Q: Which surface of the head-tail connector protein from Sphingobium sp. JS3065 does this 81-residue minibinder cover? The sequences first.
Target: MVALITTAEAKTQLGVLSDDQDATIALDAEMATDIVMGYIKKDAAEQEWTAETVPFRIKAAIILVLRALFFSDEGEPLSDAAKALLHRDRDPAVA
Starting binder: MSELEEELEREEEDPYGYKIFRNMMRRIRRILREESGKPSEREILRKMRQYFRKRPVLKRYFARNFPGFFRKHREELLGEQ

Backbone model:
């Protein structure tokens, strides 16, 4: 239940300048984080990751999912590009 | 744990898939509590429908992973009669 991208960062990545969507974008950020962390089968609290300490590849994948959720009408939340960023971060015991 | 969360847990074998949907539902419940006090399950499901209308990729992702939940709650989640 933690977002590894702040609402401010999310708005920047989505090109949103107004504040009237902040609650919805905060939910988007949590959902994008949870989808990525579920894919790699890790818990952000166990990793001790925050929006400031999360590895760049994880942050980049979260941004890709965030943009897919926000902009797309079809397709998968995890793109092939996002999965490629995450390849080395997946829990080997599950793969 | 609410009855809606228990239904999700019973349907999904992947603990991470369950956690993703549960966390969304808990966030929505928190938003509604701040707006109007103790939300009913119907209100939570209707708020989820509003969010899914804005985020069709996410809706499709959850519908695929929790088809029984979407079928059971189709009137509230999808606006079906």
């Amino acid at each position: 239940m933690v977002a590894l991208i702040t609402t401010a960062e999310a708005k920047t990545q989505l090109g949103v300048l107004s504040d009237d969507q902040d609650a919805t974008i905060a939910l988007d950020a949590e959902m994008a984080t949870d989808i990525v962390m579920g894919y790699i089968k890790k818990d952000a609290a166990e990793q001790e990751w925050t929006a400031e300490t999360v590895p760049f590849r994880i942050k980049a994948a979260i941004i890709l999912v965030l943009r897919a959720l926000f902009f797309s009408d079809e397709g998968e939340p995890l793109s092939d590009a996002a999965k490629a960023l995450l390849h080395r971060d997946r829990d080997p015991a599950v793969a | 744990m609410s009855e809606l969360e228990e239904e999700l847990e019973r349907e999904e074998e992947d603990p991470y898939g369950y956690k993703i949907f549960r966390n969304m539902m808990r966030r929505i419940r928190r938003i509604l509590r701040e707006e109007s006090g103790k939300p009913s399950e119907r209100e939570i499901l209707r708020k989820m429908r509003q969010y899914f209308r804005k985020r069709p990729v996410l809706k499709r992702y959850f519908a695929r992973n929790f088809p029984g939940f979407f079928r059971k709650h189709r009137e509230e989640l999808l606006g079906e009669q």

A: It covers a helical face plus a neighbouring loop. The target's Leu27, Met31 and Ile35 give the helical face a greasy character, with the acids Asp28, Glu30 and Asp34 among them. Beyond Leu69 and Phe70 comes a loop with Asp73, Glu74, Glu76 and Pro77. The binder meets the helical face mainly with its second helix and Tyr51 of its third, and the loop mainly with its fourth helix. All of this, poses and verdicts alike, is computed by structure prediction; nothing here has been measured.

Q: The first step edits Y16W + M24V + R55K. What happens?

A: Predicted affinity falls sharply, and the starting design stays the best design so far. Tyr16 had packed on the target's Gly38 and Lys41 and hydrogen-bonded the Lys41 backbone; Met24 had packed on Met31; Arg55 had paired with Asp28. None of the replacements keeps a steady contact, and the pose shifts. Lys55 is still positive, so charge alone probably does not secure that spot, though the three edits can't be separated.

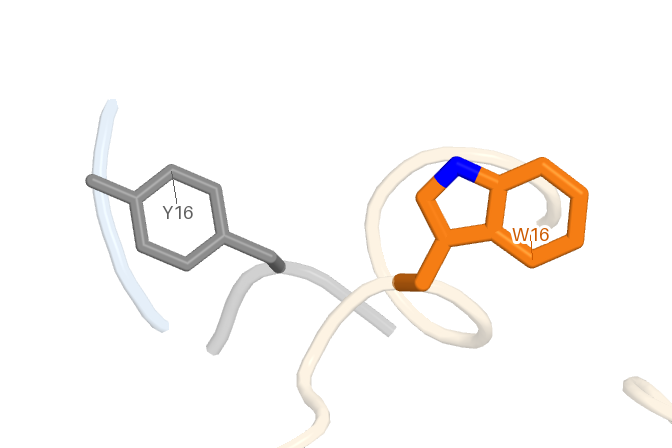
Y16W, with the old side chain in gray and the new one in orange; target residues would be blue, but none is close enough to be drawn. Here and below, any dashes link polar atoms that lie close in one sampled model; the text counts only contacts that most of the models share.

Q: On the starting design again, what do Y16G + I20L + R27N do together?

A: They are predicted to impair binding, so nothing is carried forward. Gly16 has no side chain and loses its contacts with the target. Leu20 keeps Ile35 but not Asp34. Arg27 had packed on the target's Leu27 and formed a salt bridge with Glu30; Asn27 keeps only a hydrogen bond to Glu30. The binder's Arg30 picks up a salt bridge with that same acid, which apparently doesn't make up for the rest.

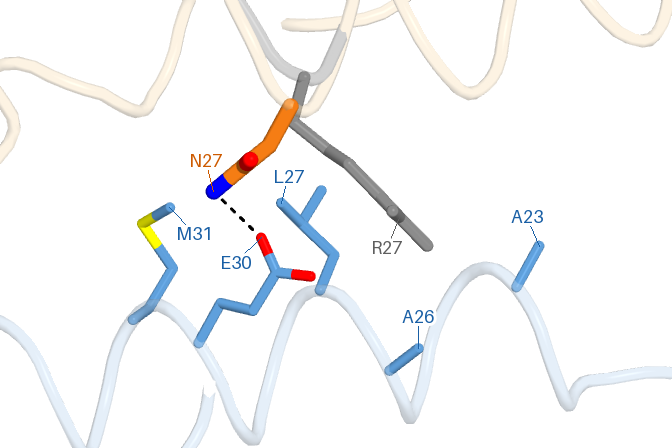
R27N beside the target's Leu27, Glu30 and Met31.

Q: And I20V + R27A + F62Y?

A: The modelled interface deteriorates, and the starting design stands. Val20 still packs on the target's Asp34 but loses Ile35, while Tyr62 keeps Phe62's contact with Met31. Ala27 hardly reaches Leu27 and Glu30. Alanine is short and uncharged, a likely contributor to the loss, even though Arg30 again pairs with Glu30.

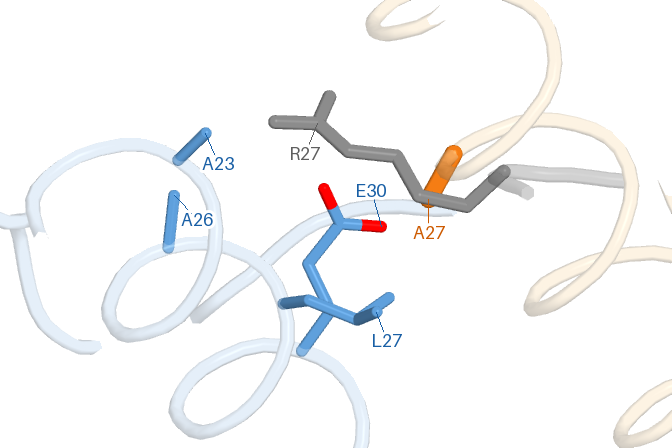
R27A beside the target's Ala26, Leu27 and Glu30.

Q: Next come R27M + R30K + V57L. How do they fare?

A: Binding is predicted to weaken greatly, and the edits are dropped. Met27 packs on the target's Ala26, Leu27 and Glu30 but cannot form a salt bridge. Lys30, like Arg30 before it, has no steady contact. Leu57 stays on Leu69 and Pro77 and adds Ala68 and Gly75, but leaves Ser72 and Glu74. The binder's Arg26 now pairs with Glu30, while Asn23 loses Met1. These contacts don't fully explain so large a drop.

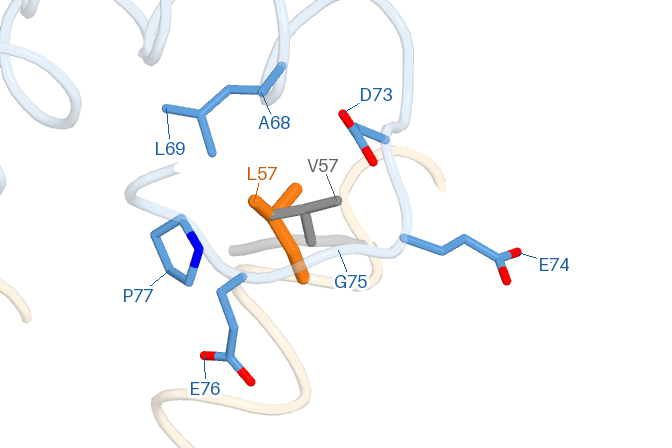
V57L beside the target's Leu69, Glu74 and Pro77.

Q: What about Y16K + L58F + R60A?

A: Predicted affinity decreases, so the starting design remains the best design so far. Lys16 touches the target's Gly38 but sits near Arg90, where two positive charges should repel. Phe58 keeps Met31 and Leu69 and gains Ile35, while Phe62 loses Met31. Ala60 gives up Arg60's hydrogen bond to the Asp73 backbone and its packing on Glu74.

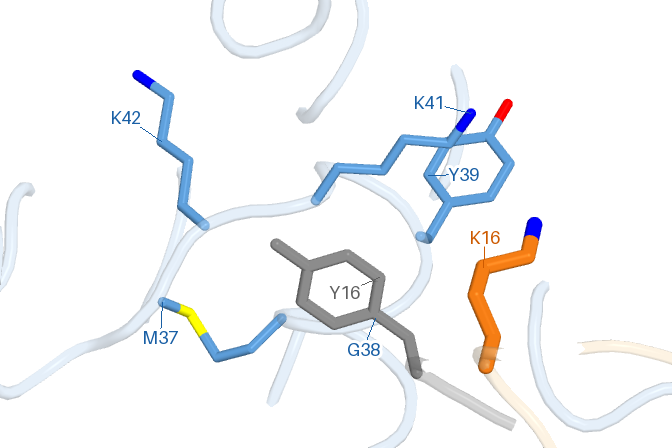
Y16K beside the target's Gly38 and Lys41.

Q: The step after that is Y16Q + R55E + F62H. Does it help?

A: No: it is predicted to impair binding severely, and the prediction no longer settles on one way for the binder to sit. That leaves no new contacts to read. In the starting design, Arg55 pairs with the target's Asp28; Glu55 would put a negative charge there instead, a plausible source of repulsion. Tyr16 and Phe62 change too, so the blame can't be assigned.

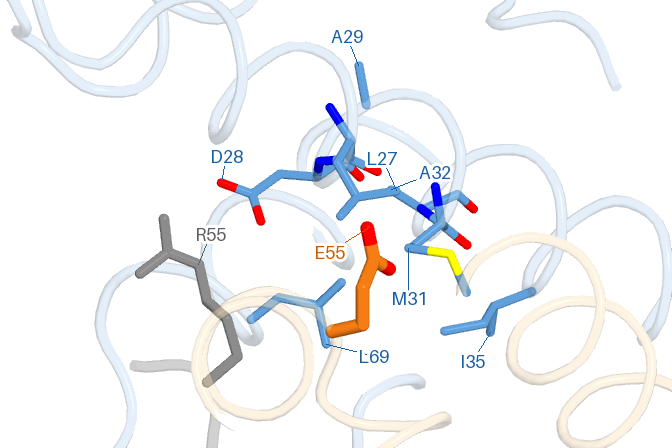
R55E, laid onto the earlier design's pose, beside the target's Asp28 and Leu69.

Q: Now R10E + G17V + Q81N, still on the starting design?

A: The modelled interface improves, and all three edits are carried forward into a new best design so far. None of these positions steadily touches the target, before or after. Elsewhere, the binder's Tyr61 gains the target's Ile35, while Tyr51 and Phe62 lose Met31. That exchange doesn't account for the gain, and the step can't show which edit matters.

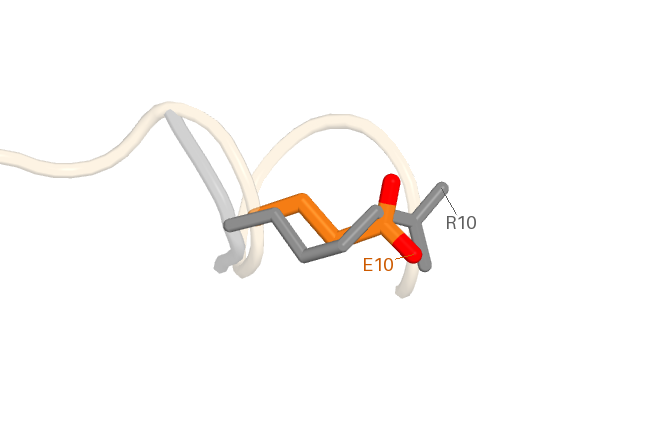
R10E, with no target residue close enough to be drawn.

Q: On this new design, what follows from I20V + Y51A + V57N?

A: Predicted affinity falls by a large margin, and the edits are rejected. Val20 keeps Ile20's contacts with the target's Asp34 and Ile35. Tyr51 had packed on Thr24 and Leu27 and hydrogen-bonded Asp28; Ala51 touches nothing steadily. Asn57 hydrogen-bonds the backbone of Ala68 and Asp73 but loses Leu69. The pose shifts as well. Losing tyrosine's large aromatic ring is a likely part of the cost.

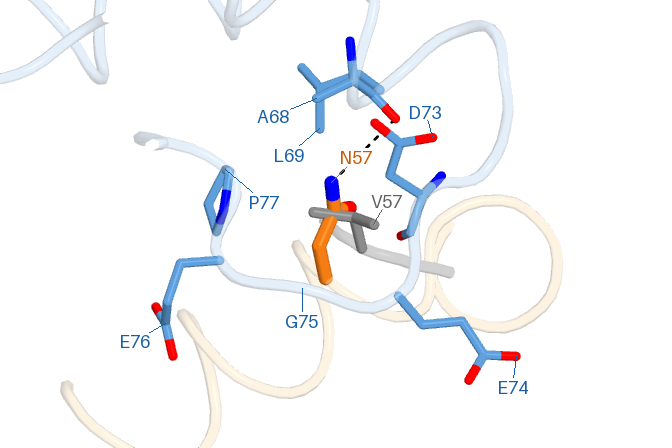
V57N beside the target's Ala68, Asp73 and Pro77.

Q: Next, I20M + Y51R + L58V?

A: Binding is predicted to weaken greatly, and the best design so far is unchanged. No dependable pose emerges, so only the old contacts can be described. Ile20 packed on the target's Asp34 and Ile35, and Leu58 on Met31 and Leu69. Arg51 could in principle attract Asp28, but it lacks the aromatic ring that Tyr51 lays on Thr24 and Leu27, which may matter more.

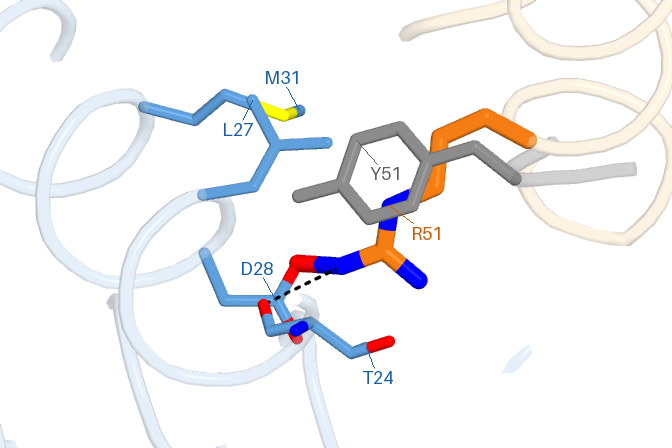
Y51R beside the target's Leu27 and Asp28.

Q: How about Y16M + R27L + R64Q?

A: The modelled interface deteriorates badly, and none of the edits is kept. The binder's placement becomes uncertain. Arg27 and Arg64 had formed salt bridges with the target's Glu30 and Glu76, and both replacements are uncharged. Losing two positive charges against an acidic surface probably hurts, though Tyr16 is altered as well.

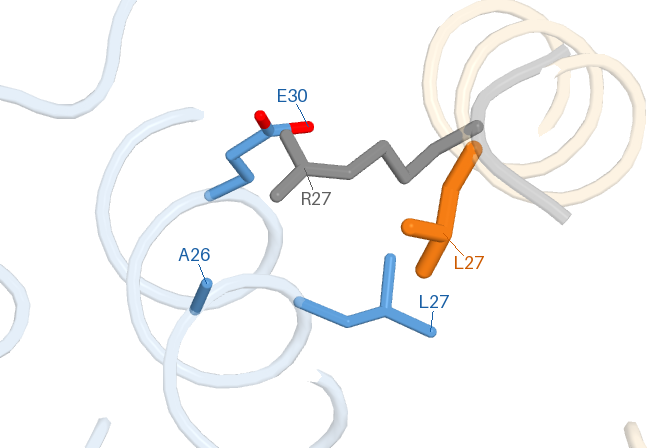
R27L, laid onto the earlier design's pose, beside the target's Leu27 and Glu30.

Q: And N23Y + I28T + R60H?

A: These are predicted to impair binding strongly, so the best design so far holds. The prediction can't place the binder reliably. Asn23 had packed on the target's Met1 and hydrogen-bonded Asp34, Ile28 had packed on Leu27, and Arg60 had only a glancing contact with Gly75. Thr28 is smaller and more polar than isoleucine, perhaps a poorer match for Leu27.

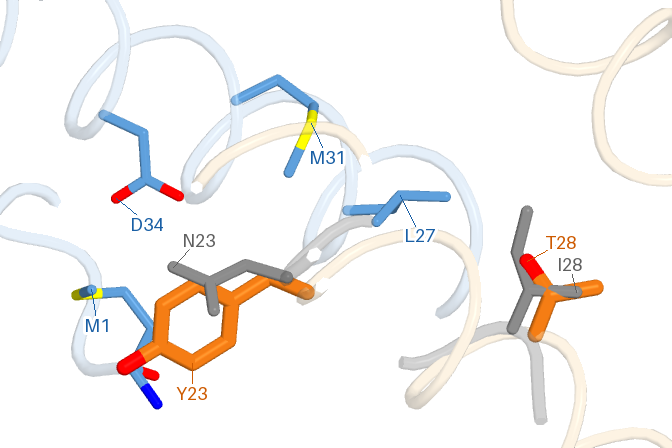
N23Y and I28T, laid onto the earlier design's pose, beside the target's Met1, Leu27 and Asp34.

Q: Then V57R + R60Y + R64V?

A: Predicted affinity drops a long way, and the edits are discarded. Again no firm pose appears. Val57 had packed on the target's Leu69, Ser72, Glu74, Glu76 and Pro77, and Arg64 had paired with Glu76. Val64 cannot form that pairing. Arg57 brings a new positive charge close to the same acids, but evidently that doesn't rescue the combination.

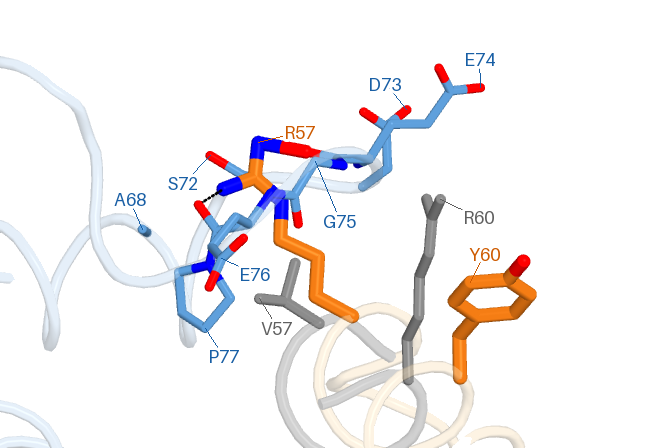
V57R and R60Y beside the target's Asp73, Glu74 and Glu76.

Q: What does the step M24R + Y51H + Y61V do?

A: It is predicted to weaken binding greatly, so nothing changes in the best design so far. Here the binder lands in a different pose, and all three edited positions lose steady contact: Met24 with the target's Met31, Tyr51 with Thr24, Leu27 and Asp28, and Tyr61 with Ile35 and Pro77. Arg24 puts charge where a greasy side chain had met a greasy one, a likely mismatch.

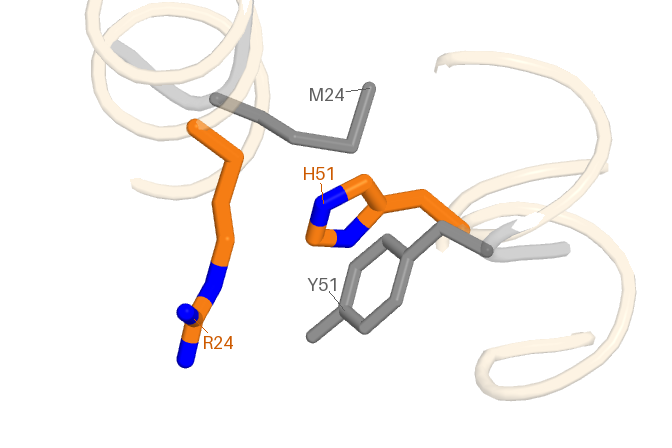
M24R and Y51H, with the old binder laid onto the new pose and no target residue close enough to be drawn.

Q: K19L + M24E + R27P comes next. What is its effect?

A: Predicted binding is much poorer, and the edits go no further. The binder's position is left unresolved. Lys19 had paired with the target's Asp43, Met24 had packed on Met31, and Arg27 had paired with Glu30. Proline tends to disrupt a helix, and position 27 lies within one, so Pro27 may disturb more than its own contacts.

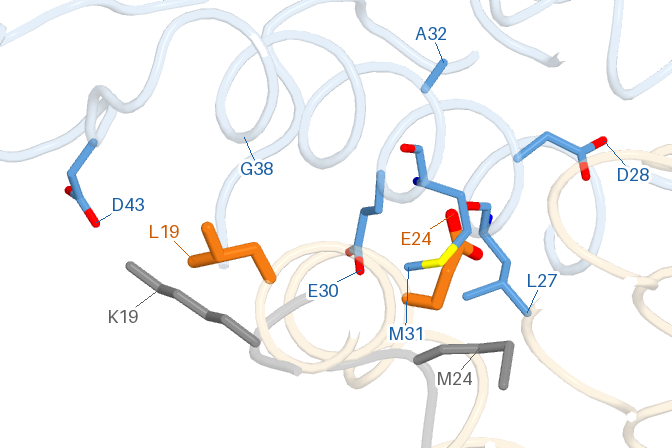
K19L and M24E, laid onto the earlier design's pose, beside the target's Met31 and Asp43.

Q: What about I20V + R27I + R64H?

A: The modelled interface worsens markedly, and the best design so far stays put. No trustworthy arrangement is found. Val20 is a mild change that kept its contacts in an earlier step. Ile27 is greasy enough for the target's Leu27 but has no charge for Glu30, which fits the other losses seen when Arg27 is replaced.

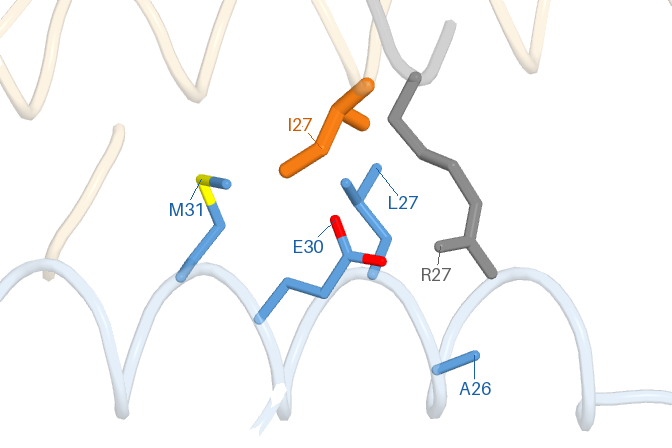
R27I, laid onto the earlier design's pose, beside the target's Leu27 and Glu30.

Q: Next is Y51R + K54R + R64M?

A: Predicted affinity decreases heavily, and the design is left as it was. The pose is once more undetermined. K54R keeps the charge at a position that only grazed the target's Thr24 and Leu69. The other two edits remove Tyr51's ring from Thr24 and Leu27, and Arg64's charge from Glu76; either loss could contribute.

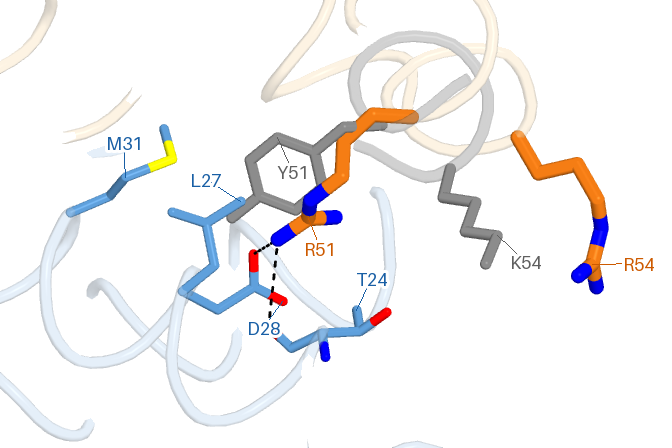
Y51R and K54R beside the target's Thr24, Leu27 and Asp28.

Q: And E41D + Y61W + A63R?

A: Together they are predicted to strengthen binding, and all three are carried forward into a new best design so far. Trp61 keeps Tyr61's packing on the target's Ile35 and Pro77. Positions 41 and 63 have no steady contact before or after. Elsewhere, Tyr16 hydrogen-bonds the Ile35 backbone and packs on Tyr39 while leaving Lys41, Arg27 gains Met1, and Pro56 loses Asp73. Tryptophan's larger aromatic surface may help, but nothing isolates it.

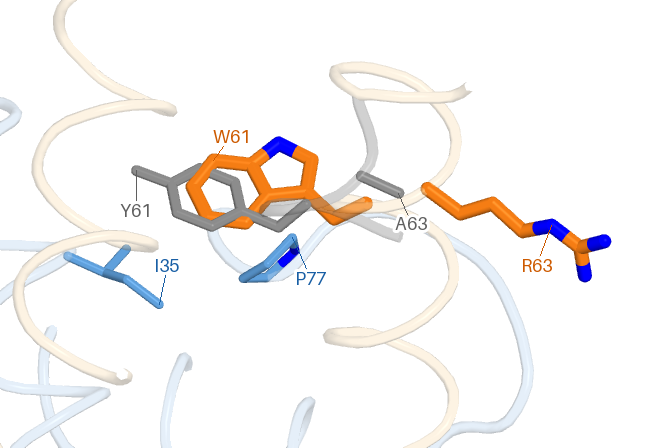
Y61W and A63R beside the target's Ile35 and Pro77.

Q: On that design, what do N23R + L58V + R60K do?

A: Predicted affinity falls, and the edits are not kept. Arg23 scarcely meets the target's Met1 and Asp34. Val58, smaller than leucine, holds Met31 but loses Leu69, a likely share of the loss. Lys60 keeps the hydrogen bond to the Asp73 backbone and adds Glu74. Ile20 gains Met31 and Lys54 hydrogen-bonds Thr24, but Tyr51 loses Met31 and Arg27 loses Met1.

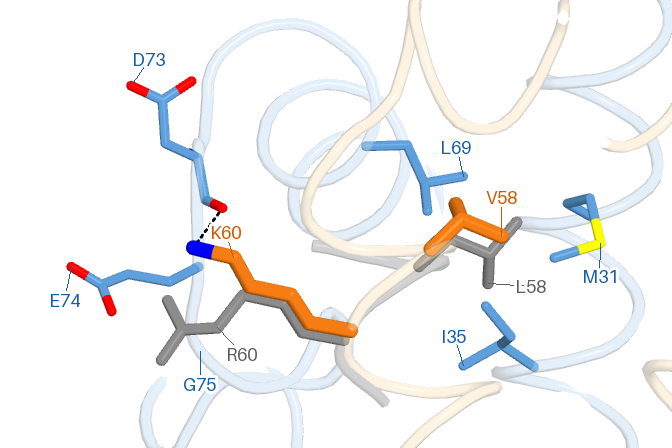
L58V and R60K beside the target's Met31, Leu69 and Asp73.

Q: And I20Y + Y51R + R55W?

A: They are predicted to impair binding severely, so the best design so far is untouched. The binder has no well-defined seat on the target. Ile20 had packed on the target's Asp34 and Ile35, Tyr51 on Thr24, Leu27 and Met31, and Arg55 had paired with Asp28. Trp55 is large but uncharged, so that salt bridge cannot form.

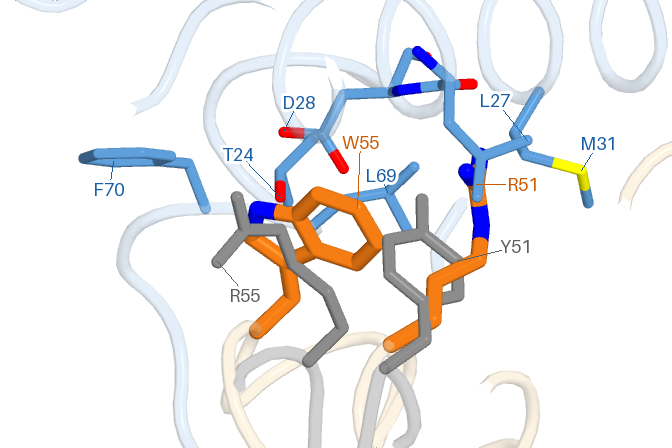
Y51R and R55W, laid onto the earlier design's pose, beside the target's Leu27, Asp28 and Phe70.

Q: Which design finishes as the best overall?

A: The one made at the Y61W step, carrying R10E + G17V + E41D + Y61W + A63R + Q81N. Its predicted affinity is far above the starting design's, and its modelled pose is a confident one.
Final binder: MSELEEELEEEEEDPYVYKIFRNMMRRIRRILREESGKPSDREILRKMRQYFRKRPVLKRWFRRNFPGFFRKHREELLGEN

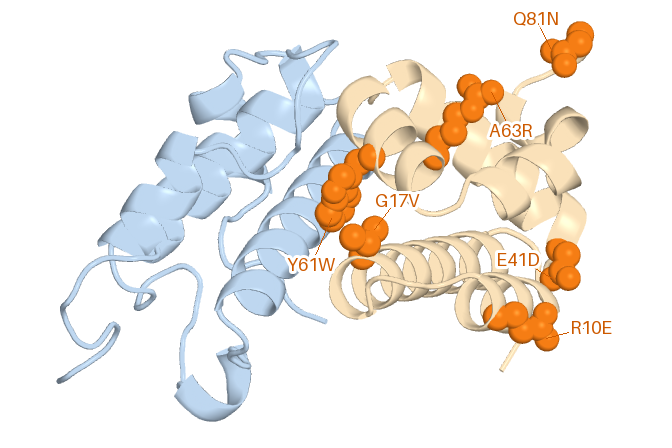
The whole final complex, with the target in pale blue, the binder in pale orange and the side chains that differ from the start as orange spheres.

Q: So what does this target want from a binder?

A: The predictions favor greasy and aromatic side chains on the helical face, with positive charges set against its acids. On the binder, Tyr51 looks central: alanine, histidine and arginine there all came with large predicted losses. Arg27 and Arg55 suit the target's Glu30 and Asp28, and Arg64 suits Glu76; no replacement tried at these positions came out ahead, including lysine at 55. Tyr16 also did best left as tyrosine.

Ile20, Met24, Val57 and Leu58 supply greasy contact. Even close substitutes such as valine at 20 or 58 never appeared in an improved design, though other edits always came with them. At 61, a large aromatic is favored, with tryptophan part of a gain and valine part of a large loss.

The things to avoid are uncharged or acidic replacements for the pairing arginines, charge in place of Met24, and proline within the contact helix. Finally, both gains included edits away from the interface, so positions without contacts deserve attention too, even though the contacts don't say why.